# Changing a nanobody against a GrpB family protein

Target, a GrpB family protein: MADLDEPIHVVAPDPAWGDQGRTLVHDISAALRGLPVDVAHIGSTAVPGLEAKPVIDVQVGCPAGRIEVAVARIERLGFEWLGEAGVPGRQYLRRRSGLPANVHVVGRQGRLWADNLLFRDYLITHPDAVARYAAAKREAARRAPTLLAYSDLKAQIVAEIMGAARGAADGGRAS

Starting nanobody binder, numbered sequentially rather than by an antibody scheme: DVQLQASGGGSVQAGGSLRLSCVASQNLFSISDMGWYRQVPGSQRERVALIFGSLKRYAGSVEGRFTISRDNAKNSIYLQMNNLKPEDSAVYYCRASRGGFYWGQGTQVTVSS

Structure prediction before any mutation:
């Protein structure tokens, strides 16, 4: 667990994150050509106007039988495979040379895939949730200089936002 | 639920070898990744080696000396530890992932100079 930890800092929103995310999605999609995968820019850098760690997160939705091959191809882009890194069912890769990035390889159309998109999409359409999340991130970063403690301090606001996002999706279907 | 049984620890002089074993209660194909971790009293548990299919990863301090492997027929993973050093002394744990994380009981490795 200690080898997963790293220093963090939260910075003002950078309009370049959108283009950086699209570029990384393109590069990963090219490396995975021929595999039946979905690739998406996720996390705070995918939400315009949200302050974040300046690290691009990309999610790959992959059939279970193809995950090992997908991980190996992503490693050839200079990413380091770190196992599930505390999230069962997600293979985690990290690159800190050049543009800092994380890649999350998860089950195609699975719960993790859907949840990360729902979280992103909810924040994109709910500026009040963005403001609450940004405030919580500033406080967490002030209290915790490293990734694991920072992530723990954010867990409650992340759960609250996910709950609101799921509620909005279910209410729309019920109406 | 995954039950893990780790074994093979013991005492050895520096430069020696040990082989750790970890037997899982379930078929390894139903388990995502597995690994070996170690802990010295007062410190955090440190990742030593991971295996997922043919993918393997080692801590830098053990690379070239330790080899992780699996035997699907025996539902087991192994850690071959060669050229052991006193700083490798620790309690070694195996871990499996299947909808959650499951830990074996530790096995003590002691390396004397």
């Amino acid at each position: 667990m200690a080898d997963l930890d790293e220093p963090i800092h939260v910075v003002a929103p950078d309009p370049a994150w959108g283009d950086q995310g699209r570029t990384l999605v393109h590069d990963i999609s090219a490396a995975l050509r021929g595999l039946p995968v979905d690739v998406a820019h996720i996390g705070s850098t995918a939400v315009p106007g949200l302050e974040a760690k300046p690290v691009i997160d990309v999610q790959v939705g992959c059939p279970a039988g193809r995950i090992e091959v997908a991980v190996a191809r992503i490693e050839r882009l200079g990413f380091e495979w770190l196992g599930e890194a505390g999230v069962p069912g997600r293979q985690y890769l990290r690159r800190r040379s050049g543009l800092p990035a994380n890649v999350h390889v998860v089950g195609r159309q699975g719960r993790l895939w859907a949840d990360n998109l729902l979280f992103r999409d909810y924040l994109i359409t709910h500026p009040d949730a963005v403001a609450r999340y940004a405030a919580a991130k500033r406080e967490a970063a002030r209290r915790a200089p490293t990734l694991l403690a920072y992530s723990d301090l954010k867990a409650q606001i992340v759960a609250e936002i996910m709950g609101a996002a799921r509620g909005a999706a279910d209410g729309g279907r019920a109406s | 639920d995954v039950q893990l049984q780790a074994s093979g620890g013991g005492s050895v002089q520096a430069g020696g070898s040990l082989r750790l074993s970890c037997v899982a209660s379930q078929n390894l194909f139903s388990i995502s990744d597995m690994g070996w971790y170690r802990q010295v009293p007062g410190s955090q548990r440190e990742r030593v080696a991971l295996i997922f299919g043919s993918l393997k990863r080692y801590a830098g301090s053990v690379e070239g000396r330790f080899t992780i492997s699996r035997d699907n027929a025996k539902n087991s993973i192994y850690l071959q530890m060669n050229n052991l050093k006193p700083e490798d002394s620790a309690v070694y744990y195996c871990r499996a992932s299947r909808g959650g994380f499951y830990w074996g009981q530790g096995t003590q490795v002691t390396v004397s100079s």

All structures and binding effects here are computed rather than measured, and only experiments could confirm them.

## Mutant 1

What is the binding consequence of Ser97His, in the binder's CDR3 loop?

Prediction: Reduced binding, so the starting design remains the running best. Ser97 hydrogen-bonds to target Glu84, whereas the histidine mutant cannot be placed reliably on the target. A ring may be too bulky for this spot.

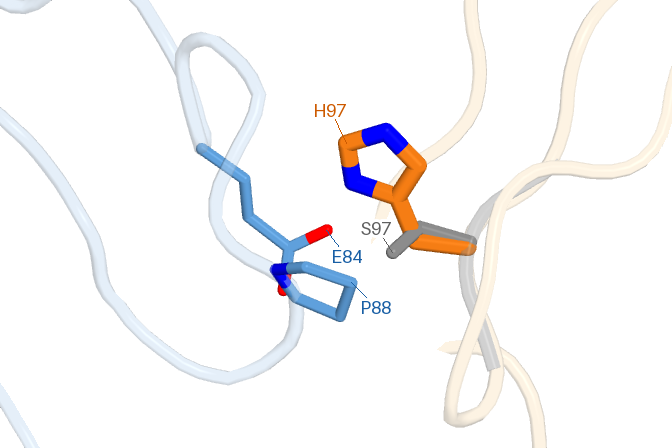
Ser97His laid onto the earlier pose near target Glu84 and Pro88, with the old side chain gray, the new one orange and target residues blue. In every panel, a dashed line is a polar contact in that particular model; only those that persist from model to model count as bonds in the text.

## Mutant 2

If Ser32Gly in CDR1 were made together with Gly53Leu, Ser54Thr and Leu55Phe in CDR2, would binding suffer?

Prediction: No, it would hold about steady, and the running best stays. Beforehand, Ser32 hydrogen-bonds to target Glu84 and Gln91, Ser54 hydrogen-bonds to target Glu68, and Leu55 lies against target Glu68, Val71, Ala72 and Trp81. The mutant's pose is uncertain, so what replaces these contacts is unknown.

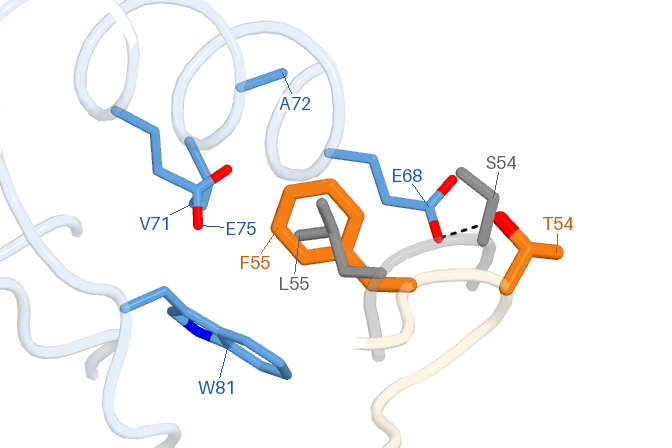
Leu55Phe and Ser54Thr beside target Glu68, Val71, Ala72, Glu75 and Trp81.

## Mutant 3

Does Phe52Trp, in CDR2, improve recognition of the target?

Prediction: Yes, greatly, and this becomes the running best. Like phenylalanine, tryptophan rests against target Ile67, Glu68, Trp81 and Gln91, but its larger ring probably fills this partly nonpolar patch better.

The binder also shifts. Its Ser32 and Asp33 settle against target Glu84 and Gly83 respectively, and its Arg47 forms a salt bridge with target Glu80. Hydrogen bonds to target Gln91 and the Leu82 backbone are lost.

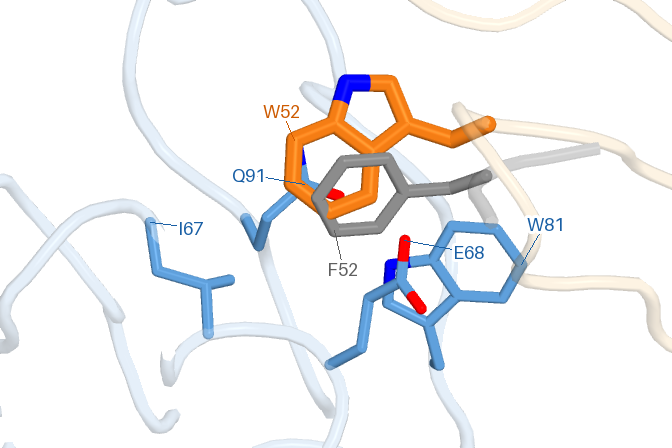
Phe52Trp among target Ile67, Glu68, Trp81 and Gln91.

## Mutant 4

What does Leu55Met, in CDR2, do to the strength of the complex?

Prediction: It strengthens it, and the change is kept. Both side chains touch target Glu68, Val71 and Trp81, but flexible, unbranched methionine may let its neighbors settle differently. Binder Trp52 trades contact with target Glu68 for packing and a hydrogen bond with Glu84. Binder Asp33 gains a hydrogen bond to the target's Ala85 backbone, while the binder's Ser54 backbone loses one to target Glu68.

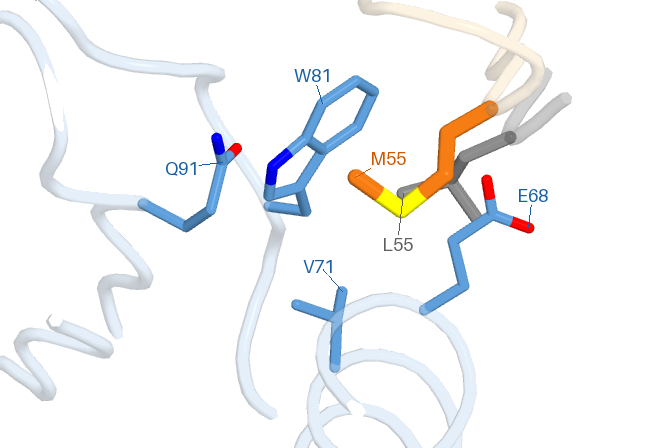
Leu55Met beside target Glu68, Val71, Trp81 and Gln91.

## Mutant 5

How does Lys56Ile, in CDR2, affect binding?

Prediction: Binding is reduced, and the change is dropped. Neither side chain makes lasting contact with the target. Elsewhere, binder Arg47 gains packing against target Glu80, and binder Ser97 loses a hydrogen bond to the target's Gly86 backbone. These indirect differences do not clearly explain the result.

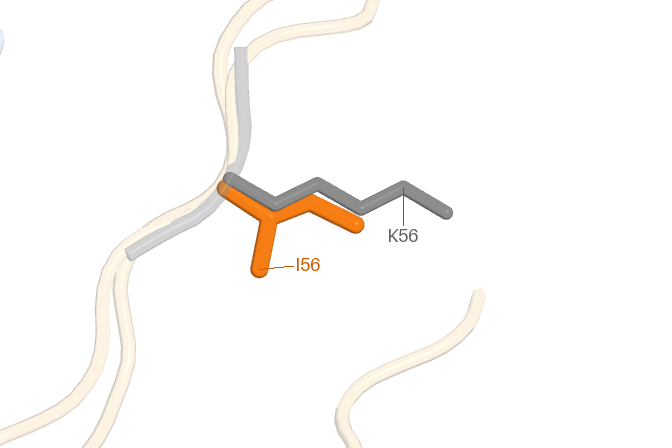
Lys56Ile, with no target residue close enough to draw.

## Mutant 6

If Phe101Leu were made in CDR3, would binding suffer?

Prediction: Yes, it would, so the running best stands. Phenylalanine spans target Leu4, Ala85, Gly86 and Leu148, whereas leucine reaches only Ala85 and Gly86. Losing the nonpolar contact with the target's leucines may be the cost in this setting. Binder Asp33 also loses its hydrogen bond to target Ala85, although binder Arg47 gains one to the target's Trp81 backbone.

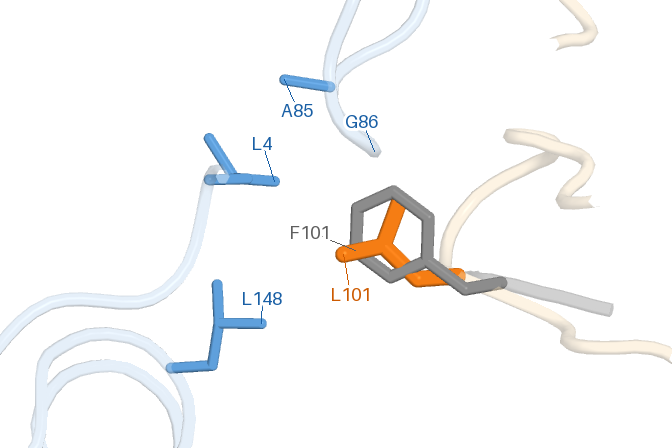
Phe101Leu with target Leu4, Ala85, Gly86 and Leu148.

## Mutant 7

Does Ser32Asp, in CDR1, confer better recognition?

Prediction: No, recognition worsens sharply, and serine stays. Ser32 sits against target Glu84 and hydrogen-bonds to it. Aspartate would put a negative charge beside that glutamate, which already lies close to binder Asp33. Repulsion is a likely cause, though the mutant gives no trustworthy pose in which to check it.

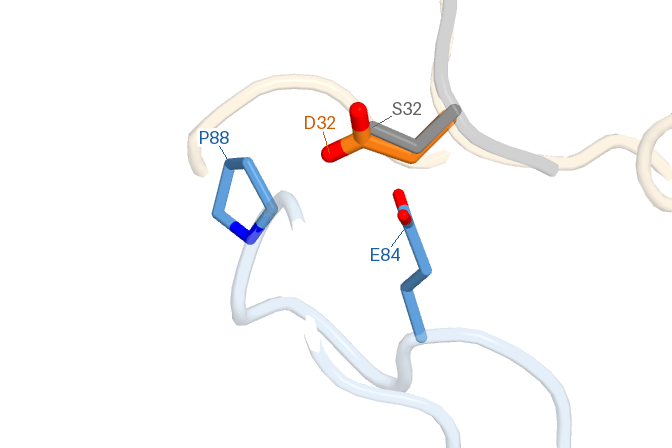
Ser32Asp laid onto the earlier pose near target Glu84 and Pro88.

## Mutant 8

What do Phe29Ser, Gly53Lys, Arg98Ala and Phe101Leu, spread over all three CDRs, do to the complex?

Prediction: They strengthen it, and all four are carried forward. Lys53 reaches target Glu68, where glycine makes no stable contact, and its positive charge plausibly suits that acidic surface. Leu101 retains only target Ala85, and binder positions 29 and 98 have no regular target partner before or after.

Binder Trp52 returns from target Glu84 to Glu68, while binder Arg47 gains contacts with target Glu80 and the Trp81 backbone. Since Phe101Leu alone is unfavorable, its companions apparently offset it, but none can be credited individually.

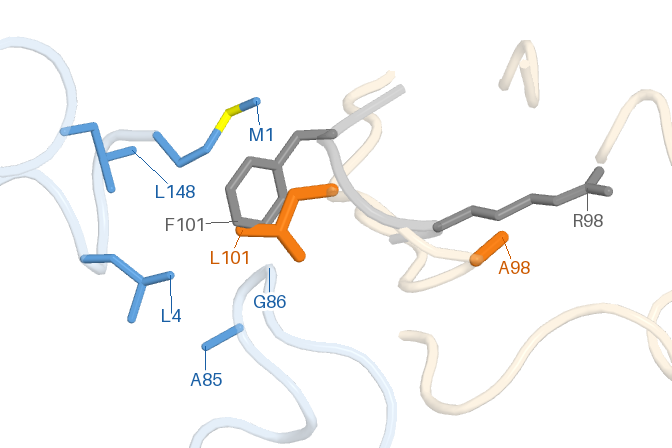
Phe101Leu and Arg98Ala with target Met1, Leu4, Ala85, Gly86 and Leu148.

## Mutant 9

What is the binding consequence of Lys53Pro, Ser54Met and Arg57Lys in CDR2, with Ser97Asn in CDR3?

Prediction: Greatly reduced binding, so none is kept. In the running best, Lys53 and Ser54 both engage target Glu68, and Ser97 grazes target Glu84 and Ala85. Arg57 lies along target Glu75 and Trp81, forming a salt bridge with the glutamate. Proline may distort the loop, methionine lacks serine's hydroxyl, and lysine lacks arginine's flat end group. With no dependable pose, these remain possible causes only.

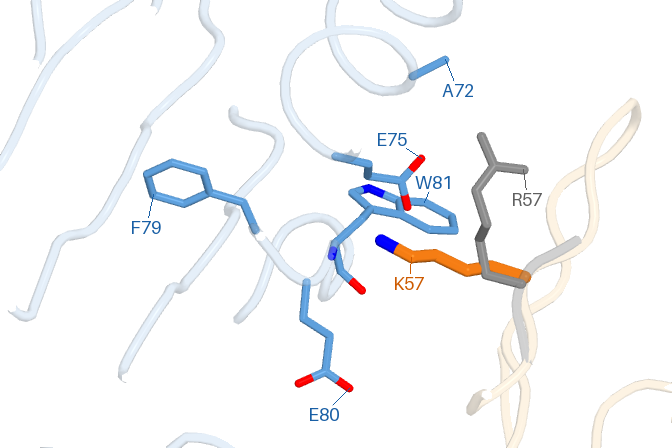
Arg57Lys laid onto the earlier pose near target Glu75, Glu80 and Trp81.

## Mutant 10

If Ser30Val were made in CDR1, would binding suffer?

Prediction: No, it would hold about steady, and the running best keeps serine. Neither residue consistently touches the target, which probably explains why exchanging polar for nonpolar matters little here.

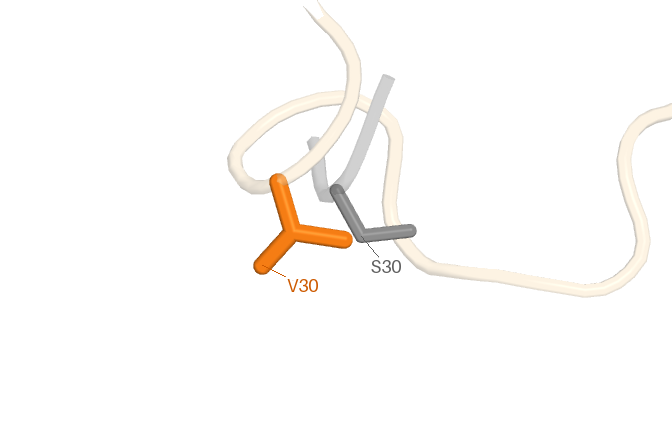
Ser30Val, with no target residue near enough to show.

## Mutant 11

Do Ser30Ile and Ser32Ala in CDR1, with Ser97Thr and Leu101Ile in CDR3, improve recognition?

Prediction: No, recognition worsens, and the set is dropped. Ile30 stays off the interface, Ala32 still rests against target Glu84, and Thr97 only brushes target Glu84, Ala85 and Gly86. Ile101 even adds target Leu4 and Gly86 to its contact with Ala85. The contacts do not account for the decline.

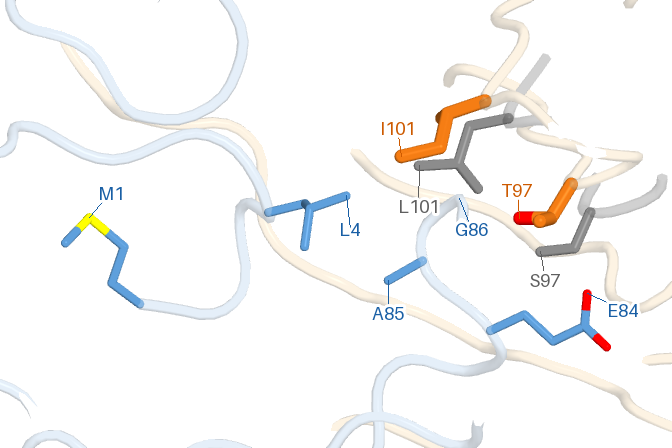
Leu101Ile and Ser97Thr with target Leu4, Glu84, Ala85 and Gly86.

## Mutant 12

What do Asp33Glu, Trp52Leu, Ser97Asn and Leu101Phe, across the three CDRs, do to the strength of the complex?

Prediction: They weaken it severely, and the running best stands. Leu52 fails to reach target Ile67, and the binder shifts, losing the packing of its Ser32, Arg47 and Leu50 against target Glu84, Glu80 and Leu82 respectively. Glu33 and Asn97 gain contact with target Glu84, while Phe101 meets target Gly86 and Pro88 instead of Ala85. Given mutant 3, removing the tryptophan is a plausible cause, but it is not isolated here.

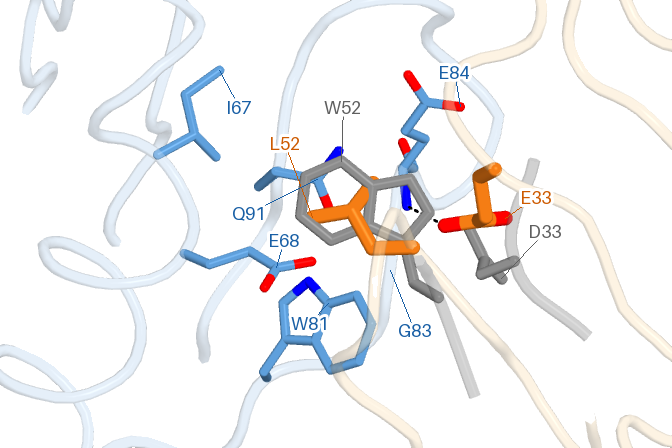
Trp52Leu and Asp33Glu with target Ile67, Glu68, Trp81, Gly83, Glu84 and Gln91.

## Mutant 13

How do Arg95Trp, Ser97Arg, Gly99Phe and Leu101Ile, all in CDR3, affect binding?

Prediction: Binding is greatly reduced, and all four are discarded. Arg95 forms a salt bridge with target Asp3 and a hydrogen bond to the target's Leu82 backbone, and tryptophan keeps neither. Of the new side chains, only Arg97 holds a contact, with target Ala85. The pose moves, and binder Asp33 lets go of target Gly83 and the Glu84 backbone. The combined bulk may keep the loop from seating.

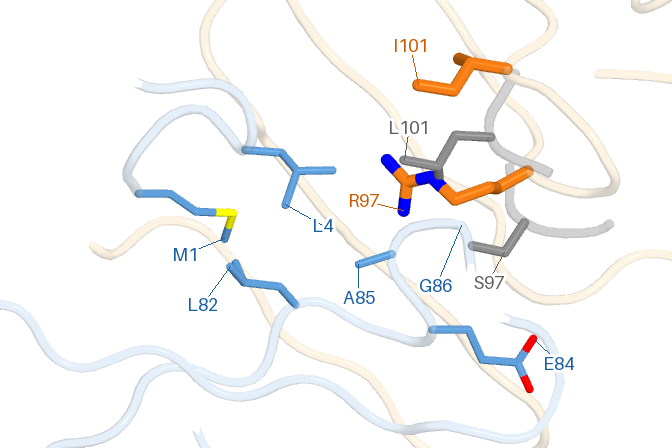
Ser97Arg and Leu101Ile with target Leu4, Leu82, Glu84, Ala85 and Gly86.

## Mutant 14

If Leu50Arg were made in CDR2, would binding suffer?

Prediction: Yes, badly, so leucine stays. Leu50 nestles against target Trp81 and Leu82. Arginine keeps these contacts and adds a hydrogen bond to the Trp81 backbone. Binder Arg47, however, loses its own bond to that backbone and its packing against target Glu80, and pairs with target Asp3. Placing a charge on a nonpolar patch probably costs more than the new bonds return.

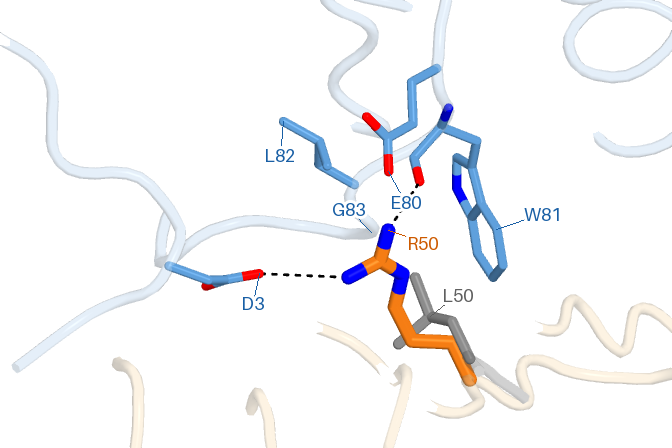
Leu50Arg with target Asp3, Glu80, Trp81, Leu82 and Gly83.

## Mutant 15

Do Ile31Phe in CDR1, Lys56Ile in CDR2, and Arg95Asn and Gly100Arg in CDR3 confer better recognition?

Prediction: Yes, recognition improves, and all four join the running best. Asn95 gives up arginine's bonds to target Asp3 and Leu82, Arg100 just skims target Gly86, and binder positions 31 and 56 remain without stable contacts. Binder Leu101 leaves target Ala85.

Meanwhile, Tyr37 in the binder's framework comes to lie against target Leu4 and Leu82. This nonpolar packing may outweigh the lost bonds, but it cannot be traced to any single change.

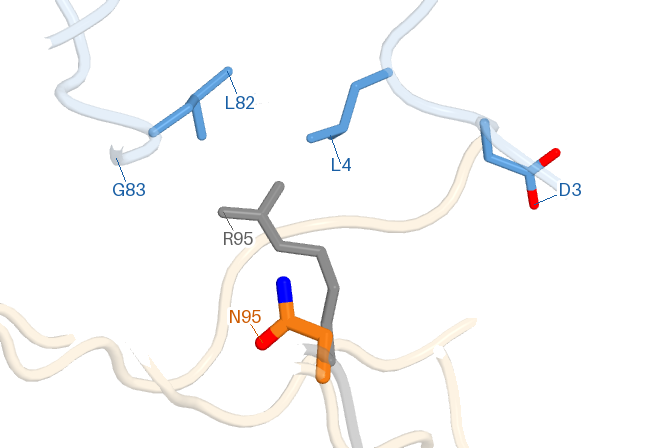
Arg95Asn with target Asp3, Leu4, Leu82 and Gly83.

## Mutant 16

What does Ser54Leu, in CDR2, do to the strength of the complex?

Prediction: Nothing notable, and serine is retained. Its hydrogen bond to target Glu68 gives way to a glancing contact from leucine. The bond apparently contributes little overall, perhaps because water can replace it.

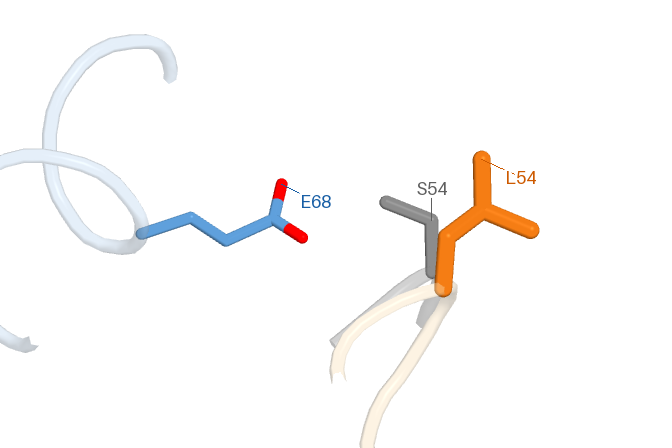
Ser54Leu beside target Glu68.

## The overall best

Mutant 15 is the best design, with a confidently modelled interface and far better predicted binding than the start. It carries Phe29Ser, Ile31Phe, Phe52Trp, Gly53Lys, Leu55Met, Lys56Ile, Arg95Asn, Arg98Ala, Gly100Arg and Phe101Leu.

Final sequence: DVQLQASGGGSVQAGGSLRLSCVASQNLSSFSDMGWYRQVPGSQRERVALIWKSMIRYAGSVEGRFTISRDNAKNSIYLQMNNLKPEDSAVYYCNASAGRLYWGQGTQVTVSS

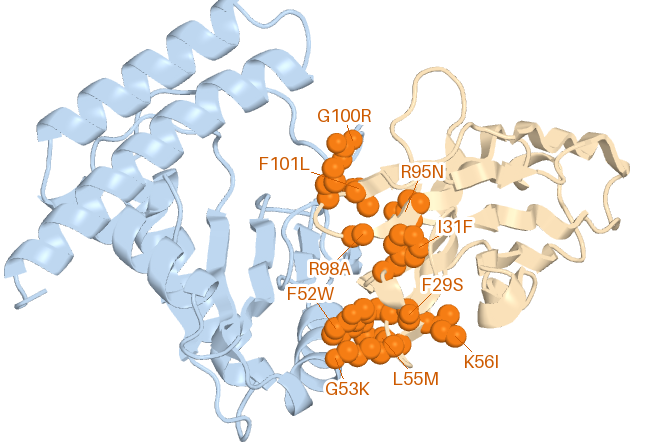
The final complex, with the target pale blue, the binder pale orange and side chains that differ from the start as orange spheres.

## What this target wants from a binder

The predictions favor a nonpolar CDR2 core around target Trp81. Single changes support a large aromatic, tryptophan, at binder position 52, a flexible methionine at 55, and leucine over arginine at 50. The binder's framework Tyr37 and Trp103, along with Leu101, extend this packing to target Leu4.

Around the core, the favored design meets the target's acidic residues with positive or small polar side chains. Binder Arg47 and Arg57 form salt bridges with target Glu80 and Glu75 respectively. Binder Ser32 and Ser97 sit against target Glu84, whose backbone hydrogen-bonds to binder Asp33. Binder positions 30 and 54 appear to tolerate nonpolar replacements.

The predictions disfavor a negative charge at binder position 32 and a positive one at 50. Every mutant that enlarges Ser97 also fares worse, although only histidine is tested alone. Lys56Ile and Phe101Leu are best avoided as lone changes, since each is predicted to weaken binding by itself and is favored only as part of a combination.